# Mutating a minibinder against an Archangium DUF721 protein

The target is a DUF721 domain-containing protein from Archangium.

Target sequence: MMLPTMARRDPQTLEQLLPRVLARLAEQSGKAQSLVPVWNATVGPHISKHTRPYTLEAGELVITVASAEWAHTLSRQEPSLREQLNARLGTGAVSALVFRLE

Starting binder: SESEELRRLFERYMRRLRRLIKALQGKMSEEDMEELRELADAFVREFKVASIERKRKIVEQLAILVDIVAEVVKDNQ

Folding the sequences together gives this model.
Amino acid sequence: MMLPTMARRDPQTLEQLLPRVLARLAEQSGKAQSLVPVWNATVGPHISKHTRPYTLEAGELVITVASAEWAHTLSRQEPSLREQLNARLGTGAVSALVFRLE
Amino acid sequence: SESEELRRLFERYMRRLRRLIKALQGKMSEEDMEELRELADAFVREFKVASIERKRKIVEQLAILVDIVAEVVKDNQ
Repeated sequence: MMLPTMARRDPQTLEQLLPRVLARLAEQSGKAQSLVPVWNATVGPHISKHTRPYTLEAGELVITVASAEWAHTLSRQEPSLREQLNARLGTGAVSALVFRLE
Repeated sequence: SESEELRRLFERYMRRLRRLIKALQGKMSEEDMEELRELADAFVREFKVASIERKRKIVEQLAILVDIVAEVVKDNQ
């Protein structure tokens, strides 16, 4: 078997890099404000009027919402919304969406 | 052709991304900057070999990344 030390360190893929870089960028701003464009694109104008990305830490994206009804409705859809968001951001970029009253 | 149109769009977003990355230099750790540059390189590598359908997806992801980095640059003014 060839030795693993032959300078074959495979370049990292988009799937590997994008979630890590996005987390770092969100952290750099101190808030998840940098994720507002991708959130709005994911959920559309109706939902985006009542929601806002707040923080992204350790894969948990907290979205503040305008009402308890919004929190309830969106929490039921969490798996689908997370999948749609990660389809844009990259597999595994967000591990959980949490909807919280402002 | 759609392939040629996607290539032109990709190159335009990539140029903007690289300018934004330069604007972030000194404002993020060198490790983070290196990963951002590596990400830009990964976009180039994967776009080259992608099917037309995958190219559309890559251009969409790149456009989103450009918007995100632009916001970070603005926040660090």

All structures and outcomes here are computed rather than measured, with each effect judged by comparing predicted interfaces.

## Design 1: Asn76Phe

Asn76, at the end of the binder's third helix, only grazes the target's Gln28. With phenylalanine there, the design scores level with the start. The ring is just as peripheral, so it probably buries little, although binder Asp32 gains a hydrogen bond to Gln28.

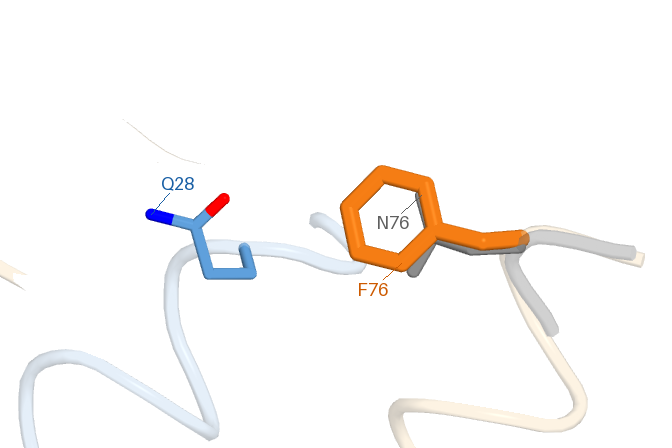
Asn76Phe near target Gln28, with the old side chain gray, the new one orange and target residues blue. In every panel, a dashed line is a polar contact in that particular model; the discussion ignores those that don't recur across predictions.

## Design 2: Lys27Ser and Glu38Leu

Binder Lys27, in a loop, makes a backbone hydrogen bond to target Gln28, while Glu38 in helix 2 hydrogen-bonds to target Gln12 and lies against Leu17. Predicted affinity hardly moves. Serine keeps the backbone bond, which needs no particular side chain, and leucine gives up Gln12 but retains Leu17.

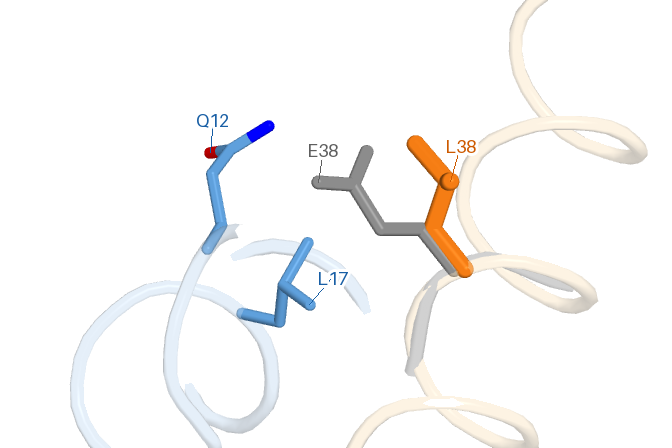
Glu38Leu with target Gln12 and Leu17.

## Design 3: Glu35Gln and Glu38Phe

Glu35, in helix 2, forms a salt bridge with target Arg20, and Glu38 is the neighbor of Gln12 and Leu17. The score cannot separate this pair from the start. Gln35 still hydrogen-bonds to Arg20, suggesting that a neutral partner suffices, and Phe38 touches only Leu17.

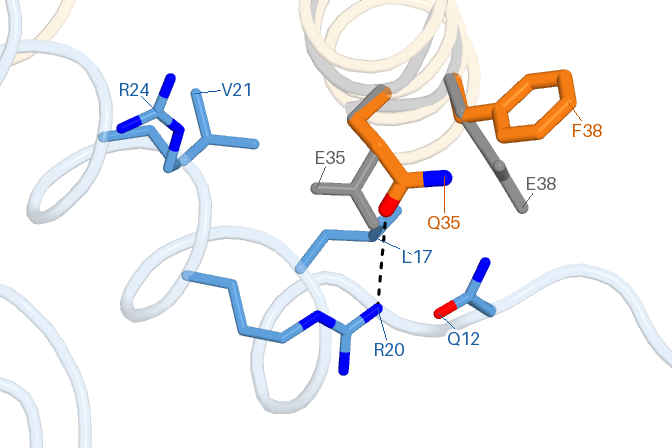
Glu35Gln and Glu38Phe among target Gln12, Leu17, Arg20, Val21 and Arg24.

## Design 4: Asp67Ser

Asp67, in helix 3, has no lasting contact with the target. No real change in affinity is expected from serine. It touches target Pro37, while binder Val72 loses target Gln28, perhaps an even trade.

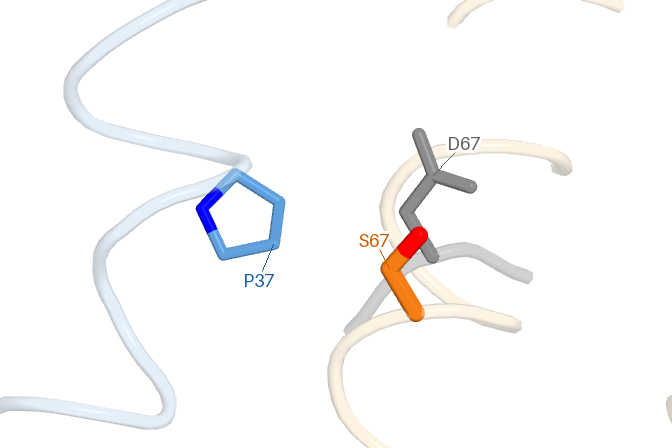
Asp67Ser beside target Pro37.

## Design 5: Glu71Ala

Glu71, further along helix 3, rests against target Ser34. The alanine design ties with the start. It still reaches Ser34, so the carboxylate seems to add little in this pose.

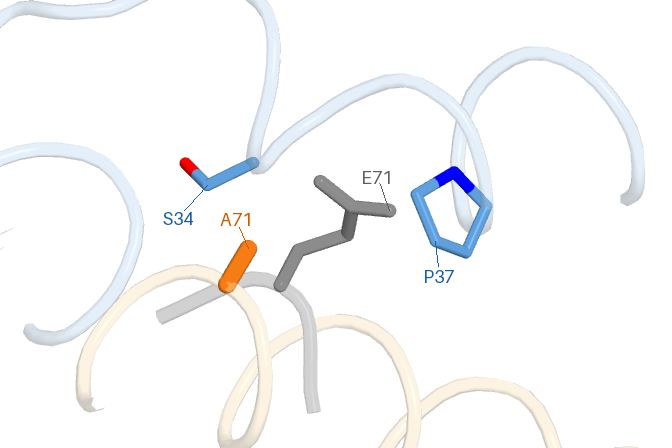
Glu71Ala with target Ser34 and Pro37.

## Design 6: Leu39Lys and Asp75Lys

Leu39, in the middle of helix 2, nestles among the target's Leu17, Leu18 and Val21; Asp75, in helix 3, just brushes target Ser29. This design scores far below the start.

The pose shifts. Lys75 hydrogen-bonds to the Ser29 backbone, but Lys39 keeps only Leu17, and binder Glu38 and Arg45 lose their hydrogen bonds to target Gln12. The cost of putting a charge into a hydrophobic patch is the likely cause, though neither mutation is tested alone.

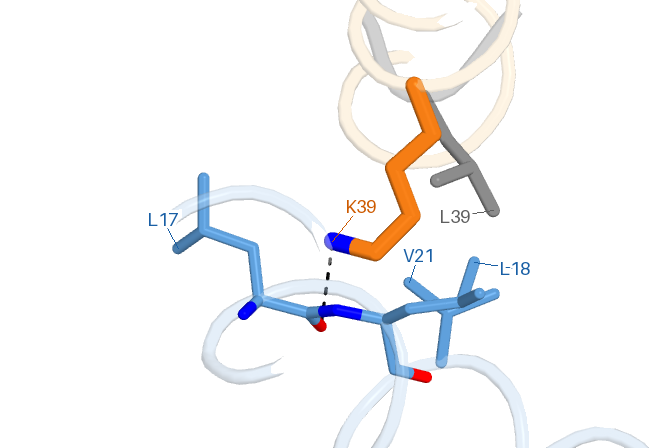
Leu39Lys with target Leu17, Leu18 and Val21, the old binder superposed on the new pose.

## Design 7: Leu39His and Lys57Gln

Leu39 again gives up its place among the three hydrophobic target residues, this time alongside Lys57 in helix 3, which hydrogen-bonds to the backbone of target Ala87. The pair is expected to reduce affinity greatly. No reliable binding mode emerges, so new contacts cannot be read. A polar ring plausibly suits the patch poorly, but Gln57 may contribute too.

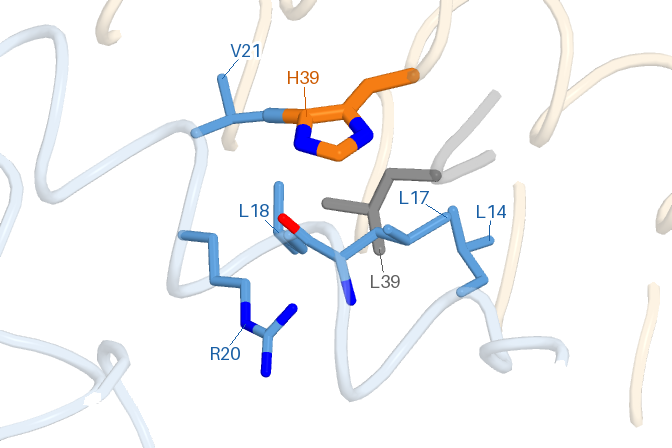
Leu39His amid target Leu14, Leu17, Leu18, Arg20 and Val21.

## Design 8: Asp67Glu and Ile68Val

Asp67 makes no steady contact, whereas its neighbor Ile68 sits against target Leu25 and Ser34. The result is comparable to the start. Glu67 reaches target Pro37, Val68 adds target Leu22 to its contacts, and binder Glu35 pairs with target Arg24. These extra contacts bring no evident gain, but position 68 appears to tolerate a smaller residue.

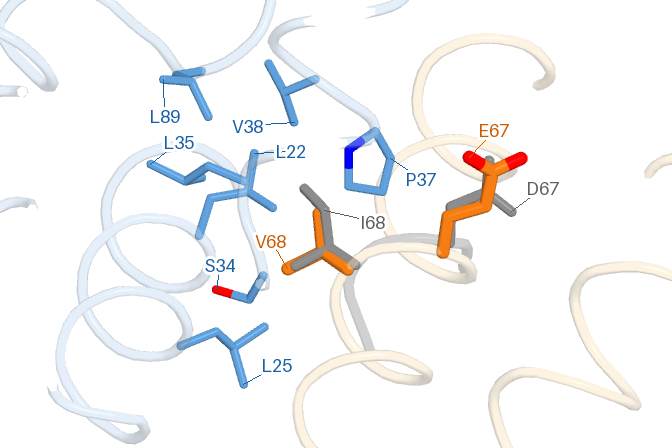
Asp67Glu and Ile68Val near target Leu22, Leu25, Ser34 and Pro37.

## Design 9: Glu38Met and Leu39Val

Glu38 spans target Gln12 and Leu17, and Leu39 covers Leu17, Leu18 and Val21. Changing both leaves the score essentially where it was. Met38 holds only Leu17, but Val39 keeps all three partners, and binder Phe43 now meets Leu18. Unlike lysine or histidine, valine is purely hydrophobic, which probably explains why it is accepted.

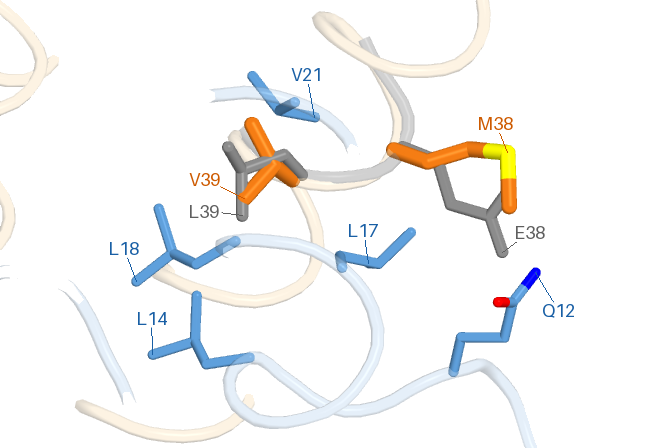
Glu38Met and Leu39Val with target Gln12, Leu14, Leu17, Leu18 and Val21.

## Design 10: Glu46Arg and Glu60Lys

Glu46, in helix 2, touches target Leu14 and hydrogen-bonds to its backbone; Glu60, in helix 3, forms a salt bridge with target Arg88. The double charge reversal is neutral by the score. Arg46 stays against Leu14 and swaps the hydrogen bond for a salt bridge to target Glu15, while Lys60 finds no partner. The gains may offset the losses.

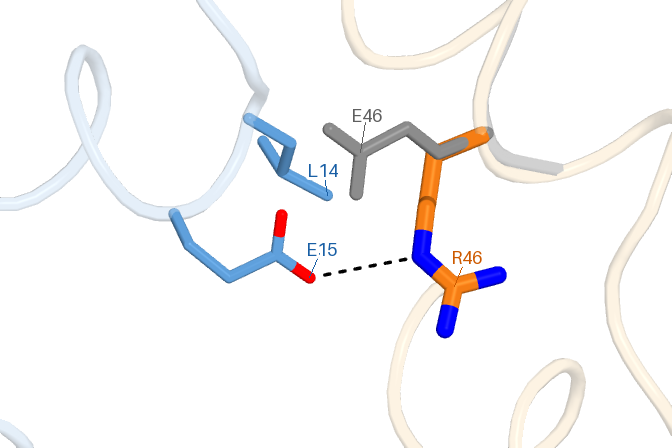
Glu46Arg with target Leu14 and Glu15, the old binder overlaid on the new pose.

## Design 11: Lys27Leu and Glu60Asp

These mutations alter Lys27, with its backbone bond to target Gln28, and Glu60, the partner of target Arg88. Affinity is predicted to stay about the same. Leu27 only skims Gln28 and the shorter Asp60 loses Arg88, so neither polar link looks essential.

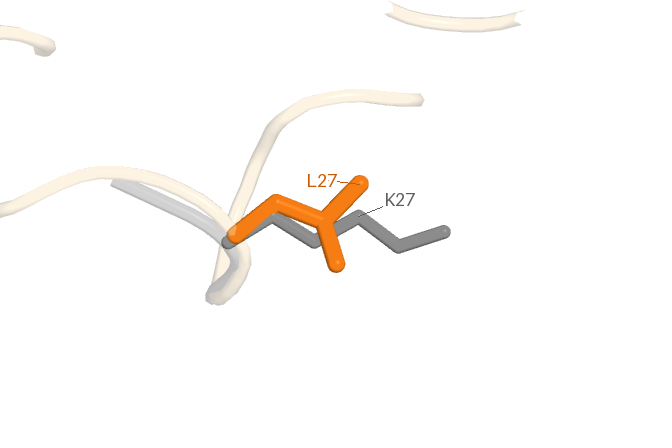
Lys27Leu, the old binder overlaid on the new pose, with no target residue near enough to draw.

## Design 12: Leu36Met

Leu36, in helix 2, makes only glancing contact with target Val21. Methionine is superior by the score, and this design becomes the current lead.

Met36 settles against Val21, probably because its longer, flexible side chain reaches the hydrophobic surface more easily. Helix 3 adjusts too: Leu65 meets target Leu18 and Asp75 pairs with target Lys31, while Glu60, Ile64 and Glu71 lose target Arg88, Val38 and Ser34, respectively.

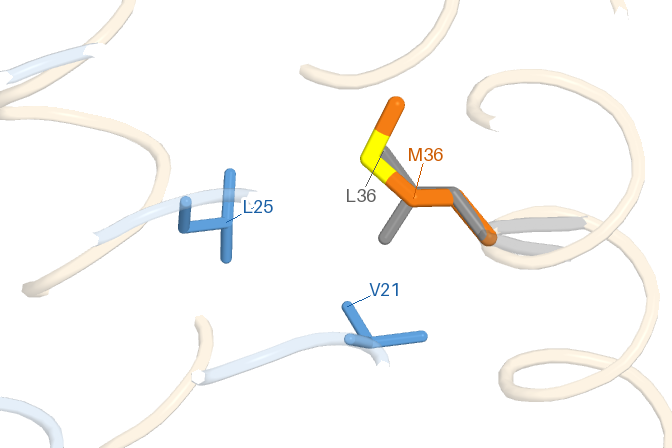
Leu36Met with target Val21 and Leu25, the old binder superposed on the new pose.

## Design 13: Ser29Pro

The binder's Ser29 lies in the loop before helix 2, without a stable target contact. Proline scores below the current lead. It makes no contact either, yet binder Met28, Met36 and Asp75 lose target Arg24, Val21 and Lys31, respectively. Its rigid backbone may disturb how the loop positions the helices.

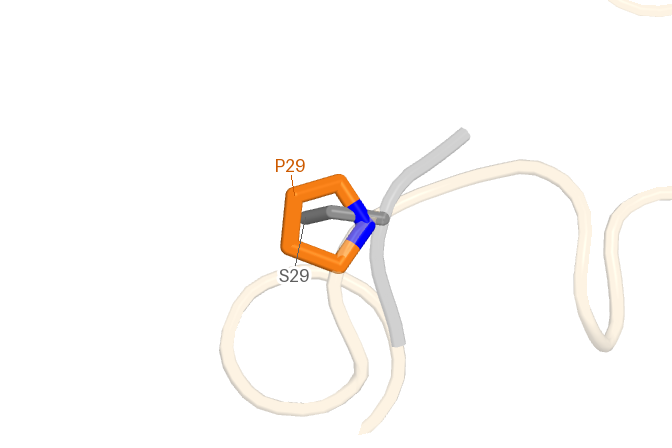
Ser29Pro, with no target residue close enough to show.

## Design 14: Ile58Gln and Glu71Leu

Both sites are in helix 3, where Ile58 lightly touches target Leu14 and Glu71 grazes target Lys31. Together the mutations are expected to reduce affinity.

Gln58 contacts Leu14, Leu71 contacts target Ser34 and Pro37, and binder Glu60 regains target Arg88. However, the same three contacts vanish as with Ser29Pro, including Met36 with Val21. The binder seems to slip back toward its starting arrangement, though either mutation could be responsible.

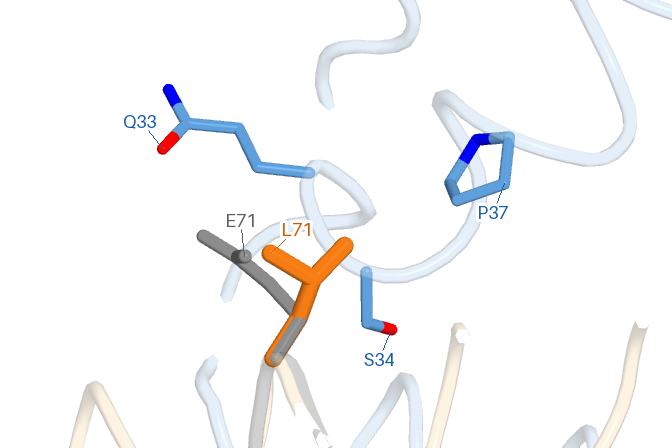
Glu71Leu with target Gln33, Ser34 and Pro37, the old binder overlaid on the new pose.

## Design 15: Arg12Lys and Ile64Gln

In the current lead, neither Arg12 in helix 1 nor Ile64 in helix 3 holds a steady target contact. The pair scores above that lead, and both mutations are carried forward. Lys12 and Gln64 also lack steady partners, so the contacts do not explain the gain.

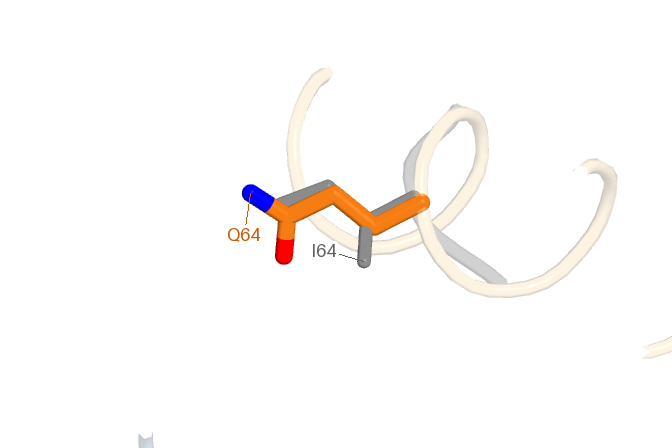
Ile64Gln, with no target residue within drawing distance.

## Design 16: Lys27Leu

By now, binder Lys27 has only a faint contact with target Gln28. Leucine performs on a par with the current lead. It remains just as marginal, consistent with a loop side chain that contributes little.

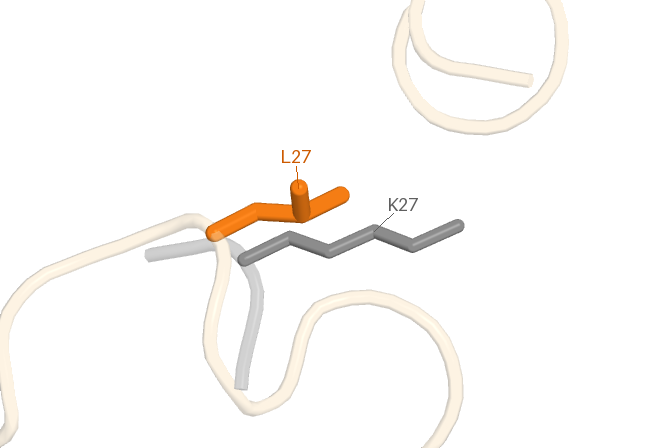
Lys27Leu, with no target residue near enough to appear.

## Design 17: Ile68Ala and Val69Ala

In helix 3, Ile68 leans on target Leu25 and Ser34, and Val69 just reaches Leu25. Trimming both is expected to enhance affinity, making this the current lead.

Ala68 keeps Leu25 but releases Ser34, and Ala69 stays marginal. Binder Gln64 now touches target Leu22 and hydrogen-bonds to the Ser34 backbone, although binder Ala42 loses target Leu14. Smaller side chains may let the helix sit closer, and alanine also favors helical structure. The two mutations' shares cannot be separated.

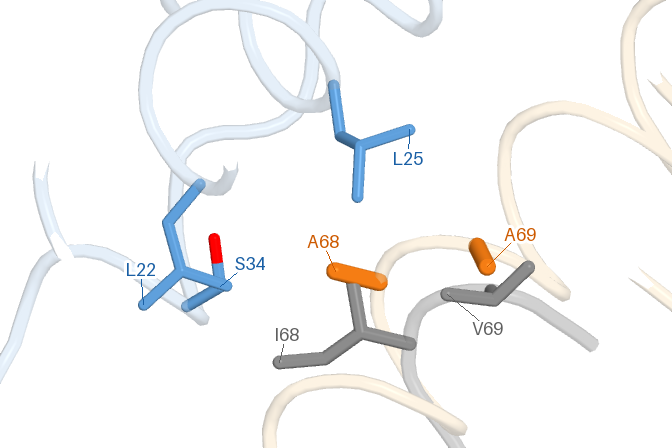
Ile68Ala and Val69Ala with target Leu22, Leu25 and Ser34.

## Design 18: Glu38Asn and Leu39Val

Glu38 now touches only target Leu17, while Leu39 still covers Leu17, Leu18 and Val21. The design roughly matches the current lead, which stays. Both new residues keep those partners, and binder Met36 moves from Val21 to target Leu25, suggesting that the hydrophobic surface can repack at little cost.

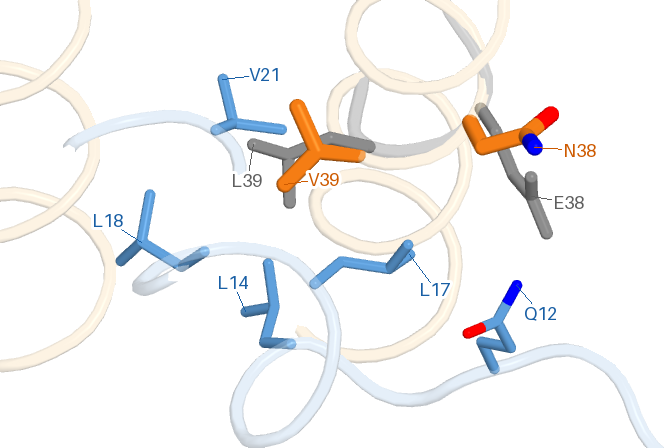
Glu38Asn and Leu39Val among target Gln12, Leu14, Leu17, Leu18 and Val21.

## The final binder and what the target wants

Design 17 is the best overall, scoring far above the start with a confidently predicted interface. It carries Arg12Lys, Leu36Met, Ile64Gln, Ile68Ala and Val69Ala.

Final binder: SESEELRRLFEKYMRRLRRLIKALQGKMSEEDMEEMRELADAFVREFKVASIERKRKIVEQLAQLVDAAAEVVKDNQ

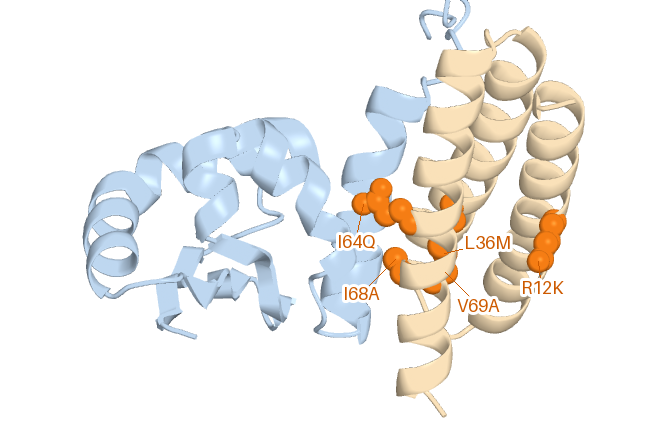
The final complex, target pale blue and binder pale orange, with side chains that differ from the start as orange spheres.

The predictions favor nonpolar cover for the target's helical strip of Leu14, Leu17, Leu18, Val21, Leu22 and Leu25. Binder position 39 is central and takes leucine or valine, while methionine is preferred over leucine at 36. The binder's Met28, Phe43, Ile58, Leu65 and Val72 complete this surface. On helix 3, the modelled fit favors alanines at 68 and 69 together, with Gln64 reaching the backbone of target Ser34.

Polar contacts line the edge: binder Asp32, Glu35 and Glu71 pair with target Arg24, Arg20 and Lys31, and binder Arg45 and Glu46 bond to the backbone of target Gln12 and Leu14. Those mutated appear largely replaceable, and binder positions 27, 38 and 67 accept varied side chains.

The predictions argue against proline at binder position 29, against Gln58 combined with Leu71 and, most strongly, against designs that put a charged or polar residue at 39.